# A nanobody against a BolA-like protein

The target is a BolA-like protein: MSVARGVYSARIREKLTQALNPSRLVLIDESHKHAGHREDSGLGETHFRLEIVSSSFEGERLVARHRKVYDILKEELEERVHALSLSTRTPEEAPEEAPEEAPKEAPQKGTE

The starting binder is a nanobody: QVQLVETGGGLVQPGGSLRLSCTASGFISELSTMNWVRQAPGKGLEWLSRILVINDITKYADSVKGRFTISRDNAKNTLYLQMNSLQPDDTAVYFCARSSLYGSVDVDAMDSWGQGTQVTVSS

Computed backbone of the complex, before any changes:
């Protein structure tokens, strides 16, 4: 599993999906690359690489796109996340081979 | 090139308060993080708090959470640290420092530093 899977990772994915409806969303926990940092409690989820492709960025300059992401993730950045490495693109700007990132789970739990 | 100058240090009794200021000369990009870091006598650098210039989101080290407050005034190009309930082990030289967004809390990634201001908490 190359994708981040902790509590904060789940929150980040849900919030970004709801707010930006991305065609691609890649979230990688890079906390191990900062293992000597005193704020690293050994539990991870302090440093993320985040790649987002969304049409919601159309017409926006880079700083405005980054501000939007930081505003969405305010609580996570206050509570746990030290830093984000962001790539924010429109579908027209994205490389052709983007991995599929679709919320396959329409919430239709079977026992209703 | 940004120059940072800290002021507001001094001698204070236990339980007291101080407010530190850090005035920047030159441009601070919205893609910057401003930090407070301290160094106690004979010890290494301890990161305390950061504020993101892009939208003022803050984060604190556990050792100071609830007692210290970081803020900034964009119009004055000034960063503040309000320090309450000071105790003798808060005695240190306090620095402000700038980094990029990704390097925000990593002291090795800070690319501009002030000269520091001494805070001494003693009865």
């Amino acid at each position: 599993m190359s994708v981040a899977r902790g509590v904060y990772s789940a929150r980040i994915r849900e919030k970004l999906t709801q707010a930006l409806n991305p065609s691609r969303l890649v979230l990688i926990d890079e906390s191990h690359k900062h293992a000597g940092h005193r704020e690293d409690s050994g539990l991870g989820e302090t440093h993320f690489r985040l790649e987002i492709v969304s049409s919601s960025f159309e017409g926006e300059r880079l700083v405005a796109r980054h501000r939007k992401v930081y505003d969405i993730l305010k609580e996570e950045l206050e509570e746990r996340v030290h830093a984000l490495s962001l790539s924010t693109r429109t579908p027209e700007e994205a490389p052709e081979e983007a991995p599929e990132e679709a919320p396959k789970e329409a919430p239709q739990k079977g026992t209703e | 090139q940004v120059q940072l100058v800290e002021t507001g240090g001094g001698l204070v009794q236990p339980g007291g308060s101080l407010r530190l200021s850090c005035t920047a000369s030159g441009f601070i990009s919205e893609l910057s993080t401003m930090n407070w870091v301290r160094q106690a006598p004979g010890k290494g650098l301890e990161w305390l708090s950061r504020i993101l210039v892009i939208n003022d989101i803050t984060k604190y080290a556990d050792s100071v959470k609830g007692r210290f407050t970081i803020s900034r005034d964009n119009a004055k190009n000034t960063l503040y640290l309000q320090m309450n309930s000071l105790q003798p082990d808060d005695t240190a030289v306090y620095f402000c420092a700038r980094s990029s967004l990704y390097g925000s809390v990593d002291v090795d990634a800070m690319d501009s530093w002030g000269q520091g201001t001494q805070v001494t908490v003693s009865s």

The site includes a helical stretch of the target bearing Val63, His66, Arg67, Tyr70, Asp71, Lys74 and Leu77. It continues through the Arg80 to His82 loop into a strand ending at Ser85, and also takes in His34, His37, Arg38 and His47. The nanobody meets it with its three binding loops, CDR1, CDR2 and CDR3. Numbering is sequential along each chain and follows no antibody scheme.

Every verdict on binding here comes from scoring a predicted structure, so neither structures nor outcomes are measured. Each trial modifies the incumbent, the best design so far, and its substitutions are kept only if it comes out ahead.

## CDR1 and CDR2 along the helix and loop

What happens when Glu30 to Trp in CDR1 is paired with Arg50 to Val in CDR2? The pair is predicted to be severely damaging, and the binder can no longer be placed reliably. Glu30 forms a salt bridge with the target's Arg67, while Arg50 hydrogen bonds to the target backbone at Leu77, Val81 and His82. Tryptophan lacks the charge and valine the reach and side-chain donors, so either loss could be responsible.

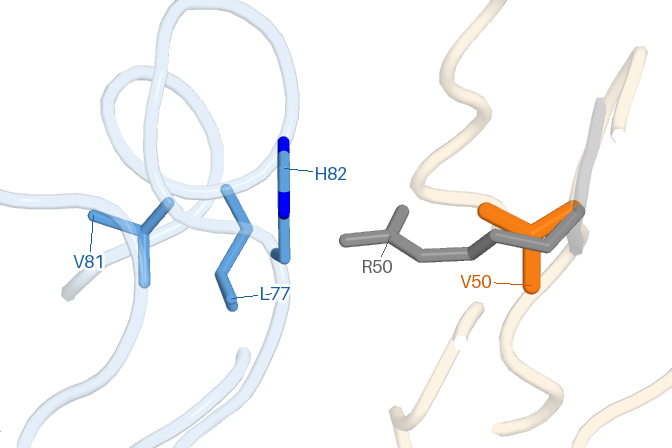
Arg50 to Val, overlaid on the earlier pose by the target's Leu77, Val81 and His82, with the old side chain gray, the new orange and target residues blue. Here and below, any dashes link polar atoms that lie close in one sampled model; the description keeps to bonds found in a majority of the models.

How does Lys59 to Trp in CDR2 fare? It comes out far behind in the prediction, with no dependable pose. Lysine lies against the target's Arg80, Val81 and His82, and a rigid indole probably cannot follow that loop as a slender, flexible chain does.

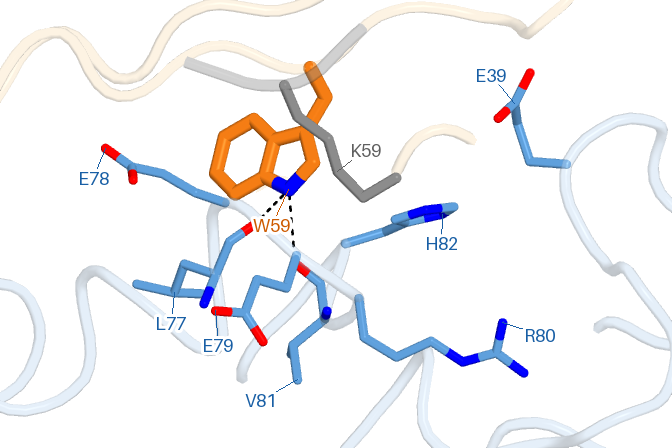
Lys59 to Trp beside the target's Arg80, Val81 and His82.

What about Ile54 to Gln with Ile57 to Tyr, both in CDR2? This variant is far inferior by the score, and its placement is uncertain. Ile54 rests on the target's His66, Arg67 and Tyr70, and Ile57 on its Lys74 and Leu77. Added polarity at the first patch or added bulk at the second could spoil the fit.

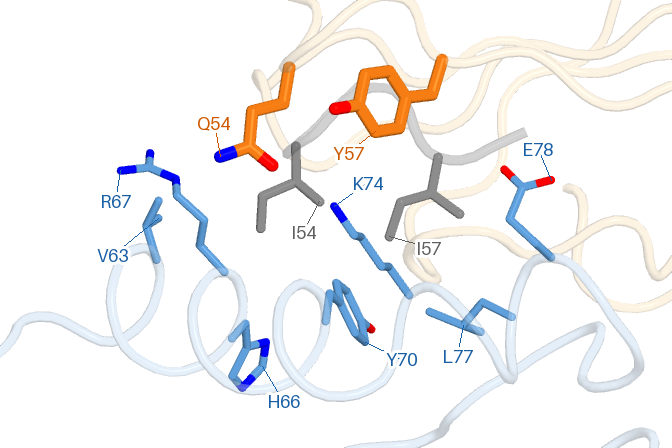
Ile54 to Gln and Ile57 to Tyr near the target's His66, Arg67, Tyr70, Lys74 and Leu77.

Where do Asn55 to Arg and Ile57 to Gln take the same loop? They are predicted to impair binding greatly, leaving no trustworthy arrangement. Asn55 hydrogen bonds to the target's Asp71. Arginine offers a complementary charge but may be too long, and glutamine makes Ile57's hydrophobic contact polar. The trial cannot separate these effects.

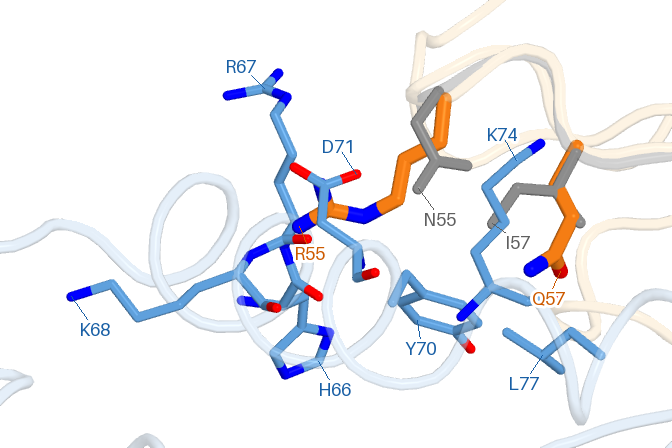
Asn55 to Arg and Ile57 to Gln, overlaid on the earlier pose by the target's Asp71, Lys74 and Leu77.

## CDR2 and CDR3 around the target's Tyr70

What follows from Leu101 to Met and Ser104 to Gln in CDR3? The design comes out behind in the prediction. Leucine touches the target's Tyr70, whereas methionine finds no lasting partner. Glutamine trades serine's hydrogen bond to the target's His82 backbone for contact with its Ala83, and the binder's Arg50 also loses that backbone. The binder's Tyr102 gains contacts along the target strand, apparently too little compensation.

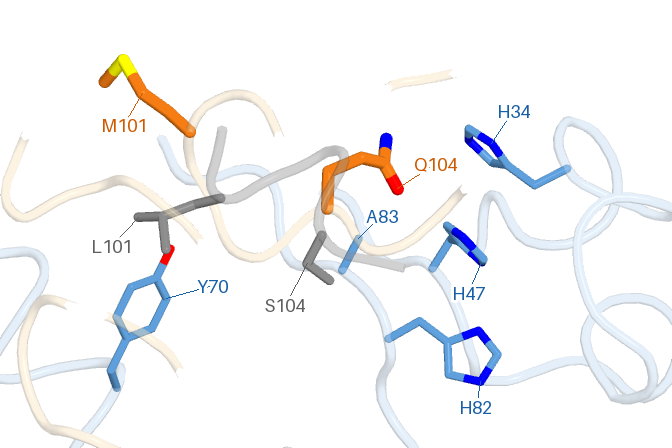
Leu101 to Met and Ser104 to Gln with the target's Tyr70, His82 and Ala83.

Does Ile54 to Asp suit CDR2? It is predicted to be highly damaging, and no clear pose emerges. An acid might seem a natural partner for the target's Arg67, but isoleucine bonds to that residue through its backbone and also covers the target's His66 and Tyr70. This lone substitution suggests that nonpolar packing matters more here than charge pairing.

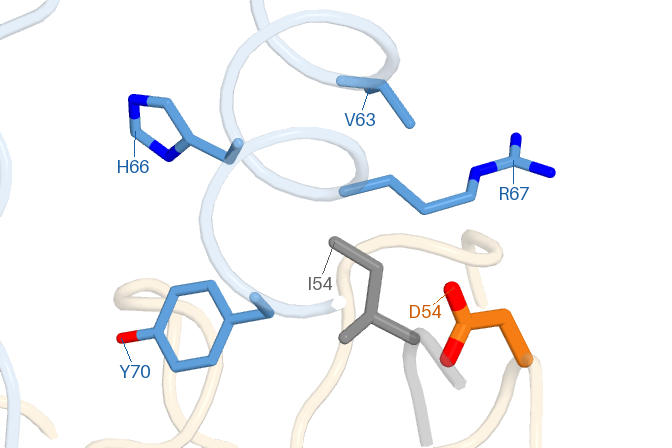
Ile54 to Asp among the target's Val63, His66, Arg67 and Tyr70.

And Ile54 to Gln together with Val105 to Asn in CDR3? By the score, the result is much inferior, with its docking unresolved. Val105 leans on the target's His82 and bonds through its backbone to the target's His37. Both substitutions replace hydrocarbon with an amide, which is costlier to bury, though neither is tested alone.

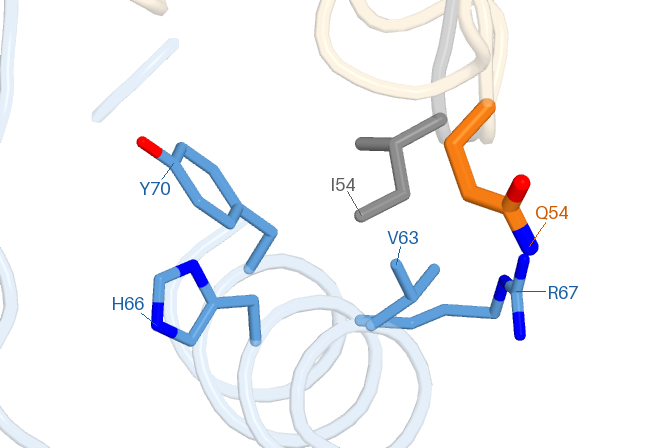
Ile54 to Gln, overlaid on the earlier pose by the target's His66, Arg67 and Tyr70.

What do Ile57 to Val and Ser104 to Phe do together? They are predicted to be tolerated, about level with the incumbent, which stays. Valine retains the target's Lys74 and Leu77 and adds its Glu78. Phenylalanine meets the target's His34 but gives up serine's hydrogen bond to the target backbone, so a gain and a loss may cancel.

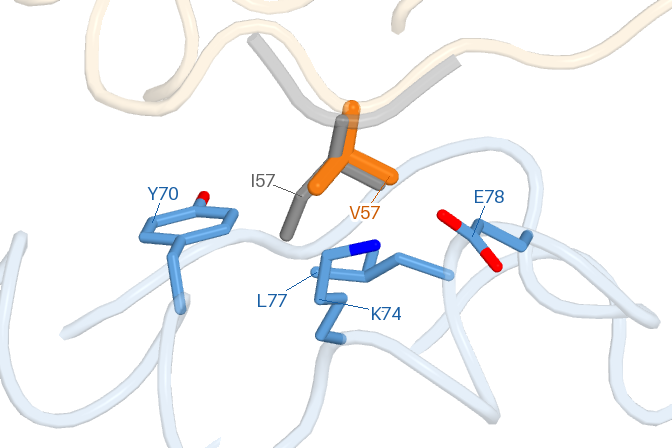
Ile57 to Val beside the target's Lys74, Leu77 and Glu78.

How does Ile54 to Gln behave alongside Leu101 to Ile? The pair falls far behind in the prediction and yields no credible pose. Both original residues touch the target's Tyr70. Every variant carrying Gln54 has fared this way, which casts suspicion on the glutamine without isolating it.

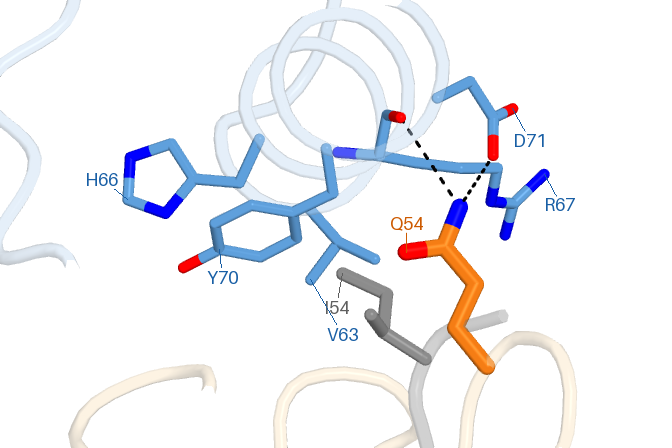
Ile54 to Gln with the target's His66, Arg67, Tyr70 and Asp71.

What if CDR2 takes Leu52 to Thr and Ile57 to Thr? Binding is predicted to be sharply impaired, and the binder's position becomes uncertain. Leu52 covers the target's Tyr70, and Ile57 its Lys74 and Leu77. Threonine is branched but smaller and polar, so the pair probably thins a hydrophobic patch.

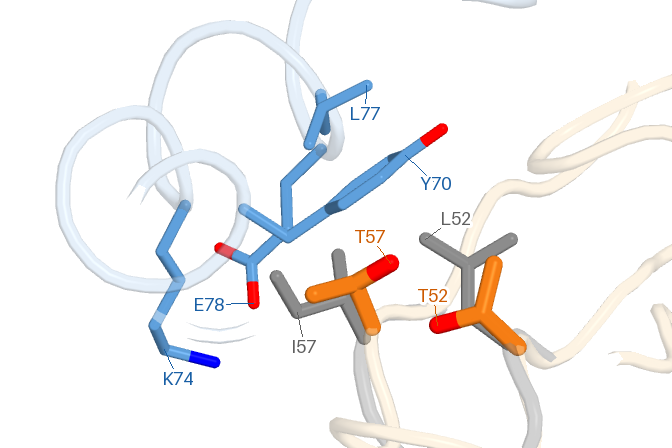
Leu52 to Thr and Ile57 to Thr, overlaid on the earlier pose by the target's Tyr70, Lys74 and Leu77.

What does Ile57 to Val do alone? It is predicted to improve binding and gives the new incumbent. Valine again adds the target's Glu78 to its contacts. The binder's Leu52 now reaches the target's Leu77, and Asn55 bonds to the target's Tyr70 backbone, although Tyr102 loses a hydrogen bond to the target's Glu30. Removing one carbon may let CDR2 settle closer. The comparison also implies that Phe104 offset this benefit earlier.

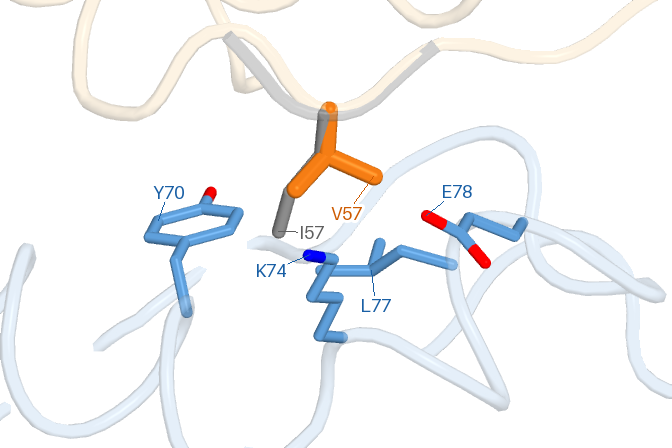
Ile57 to Val against the target's Tyr70, Lys74, Leu77 and Glu78.

With Val57 in place, how does Asn55 to Trp fare? It is far inferior by the score, without a reliable pose. Asparagine's small amide bonds to both the target's Asp71 and its Tyr70 backbone, an arrangement that a bulky indole is unlikely to reproduce.

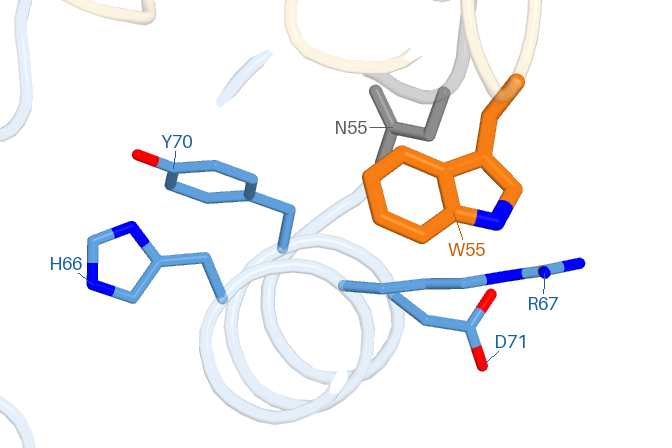
Asn55 to Trp near the target's Tyr70 and Asp71.

## The strand, the histidines and the neighboring helix

What comes of Tyr102 to Asp and Gly103 to Ser in CDR3? This design comes out ahead in the prediction, and both substitutions join Val57 in the incumbent. Aspartate keeps tyrosine's contact with the target's Ser85 but drops a hydrogen bond to its Leu86 backbone. Serine grazes the target's Ala83, where glycine has no steady partner. The binder's Asp106 and Asp108 gain contact with the target's His37, so the benefit may lie in how the whole loop sits.

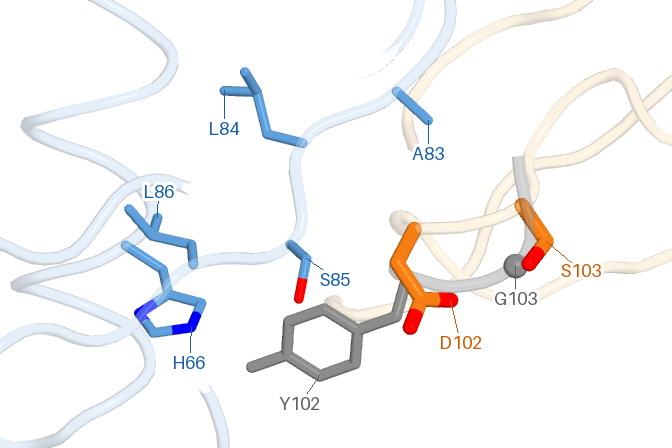
Tyr102 to Asp and Gly103 to Ser along the target's Ala83, Leu84, Ser85 and Leu86.

What if the leucine moves along CDR3, through Leu101 to Gly and Ser103 to Leu? The change is predicted to be very damaging. Glycine abandons the target's Tyr70, and the new leucine only brushes that ring and the target's Ala83 and Leu84. The pose shifts, parting the binder's Leu52 from the same ring and Ser104 from the target's His82 backbone. A nearby leucine apparently cannot replace a well-seated one.

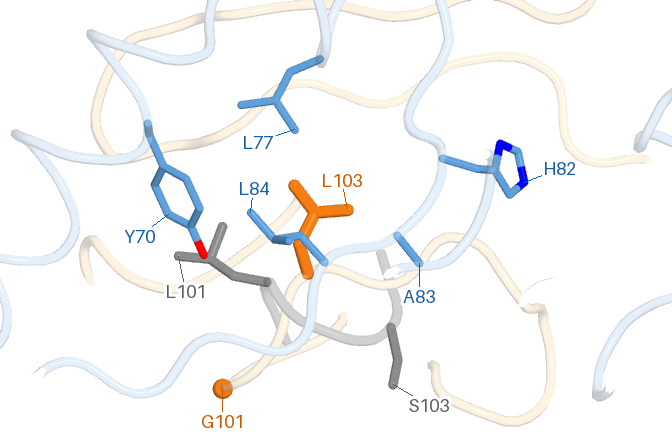
Leu101 to Gly and Ser103 to Leu by the target's Tyr70, Ala83 and Leu84, with the old binder overlaid on the new pose.

How do Val57 to Ile in CDR2 and Val105 to Pro in CDR3 compare with the incumbent? They land far behind in the prediction. Isoleucine loses the target's Glu78, while proline keeps the target's His82 but loses its Arg38. The binder's Ser104 also exchanges its bond to the target backbone for one to the target's His47. The reversal undoes an earlier gain, and proline may distort CDR3 besides.

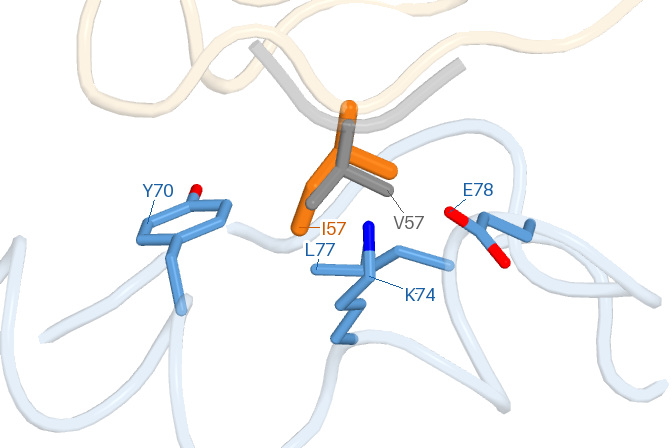
Val57 to Ile beside the target's Lys74, Leu77 and Glu78.

What is the effect of Val57 to Asp with Asp106 to Ser in CDR3? Together they are predicted to impair binding heavily, and no convincing complex forms. One puts a charge against the target's Leu77 and near its acidic Glu78. The other removes a carboxylate that bonds to the target's His34 and touches its His37. Either could account for the result.

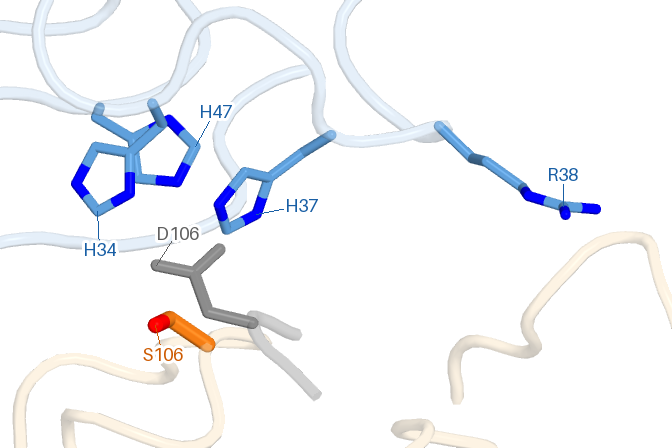
Asp106 to Ser among the target's His34, His37, Arg38 and His47.

What about Ser100 to Pro with Leu101 to Ile in CDR3? The variant is superior by the score and becomes the incumbent. The contacts do not explain why: position 100 has no steady partner before or after, and position 101 stays on the target's Tyr70. Proline and a beta-branched neighbor may stiffen the loop usefully, but neither can be credited alone.

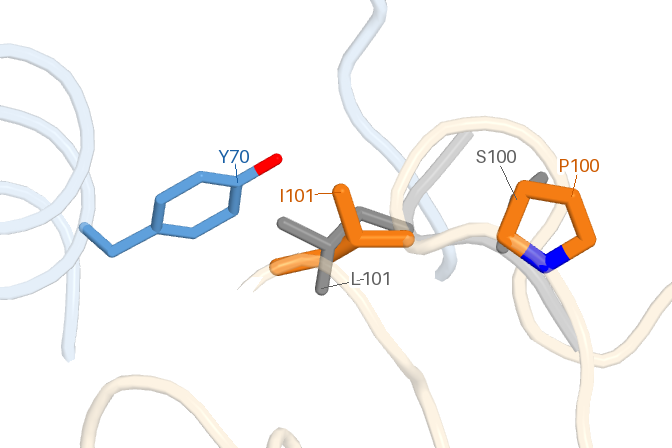
Ser100 to Pro and Leu101 to Ile with the target's Tyr70.

How does CDR2 respond to Asn55 to Lys and Lys59 to Asn? The exchange is predicted to be strongly damaging. Lys55 gains a salt bridge with the target's Asp71 but loses the bond to its Tyr70 backbone. Asn59 bonds to the target backbone at Leu77 and Val81, replacing lysine's packing along the loop, and Val57 loses the target's Lys74. New polar bonds seem not to repay the lost fit.

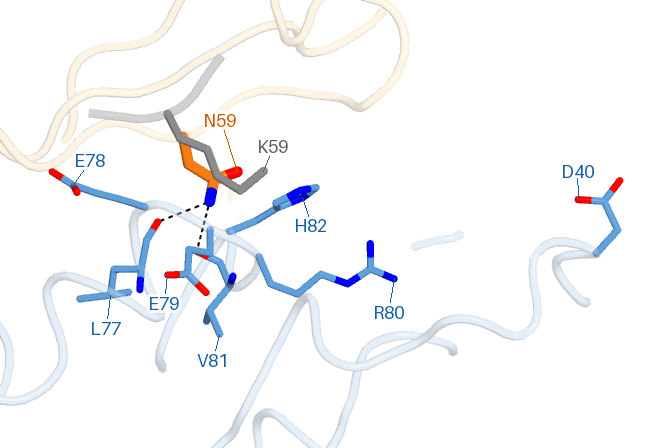
Lys59 to Asn near the target's Leu77, Arg80, Val81 and His82.

## The whole interface

The best design carries Ile57 to Val, Ser100 to Pro, Leu101 to Ile, Tyr102 to Asp and Gly103 to Ser. It comes out far ahead of the start in the prediction, with a confidently modelled interface.

Its sequence is: QVQLVETGGGLVQPGGSLRLSCTASGFISELSTMNWVRQAPGKGLEWLSRILVINDVTKYADSVKGRFTISRDNAKNTLYLQMNSLQPDDTAVYFCARSPIDSSVDVDAMDSWGQGTQVTVSS

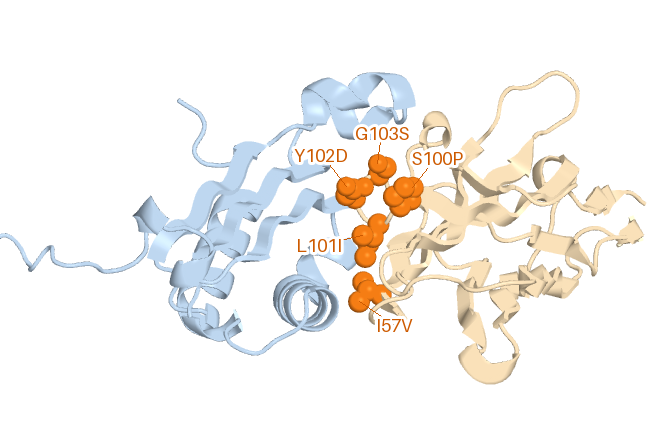
The final complex, with the target pale blue, the binder pale orange and side chains that differ from the start as orange spheres.

Against the target's helix, the predictions favor aliphatic side chains: the binder's Leu52, Ile54 and Ile101 around the target's Tyr70, and a compact valine at 57. They favor keeping Asn55, Arg50 and Ser104 for hydrogen bonds to the target backbone, and Lys59 for packing along the loop. The binder's Glu30, Val105 and Asp106 complete the interface, with the acids facing the target's Arg67 and histidines. In CDR3, Pro100 with Ile101 and Asp102 with Ser103 are favored as pairs, and much of the other evidence also comes from paired substitutions.

The predictions disfavor polar or charged residues at 54 and 57, tryptophan at 55 or 59, and losing the contact at 101. Designs with a long basic residue at 55 also fall behind, which suggests that this target rewards close fit more than an added charge pair.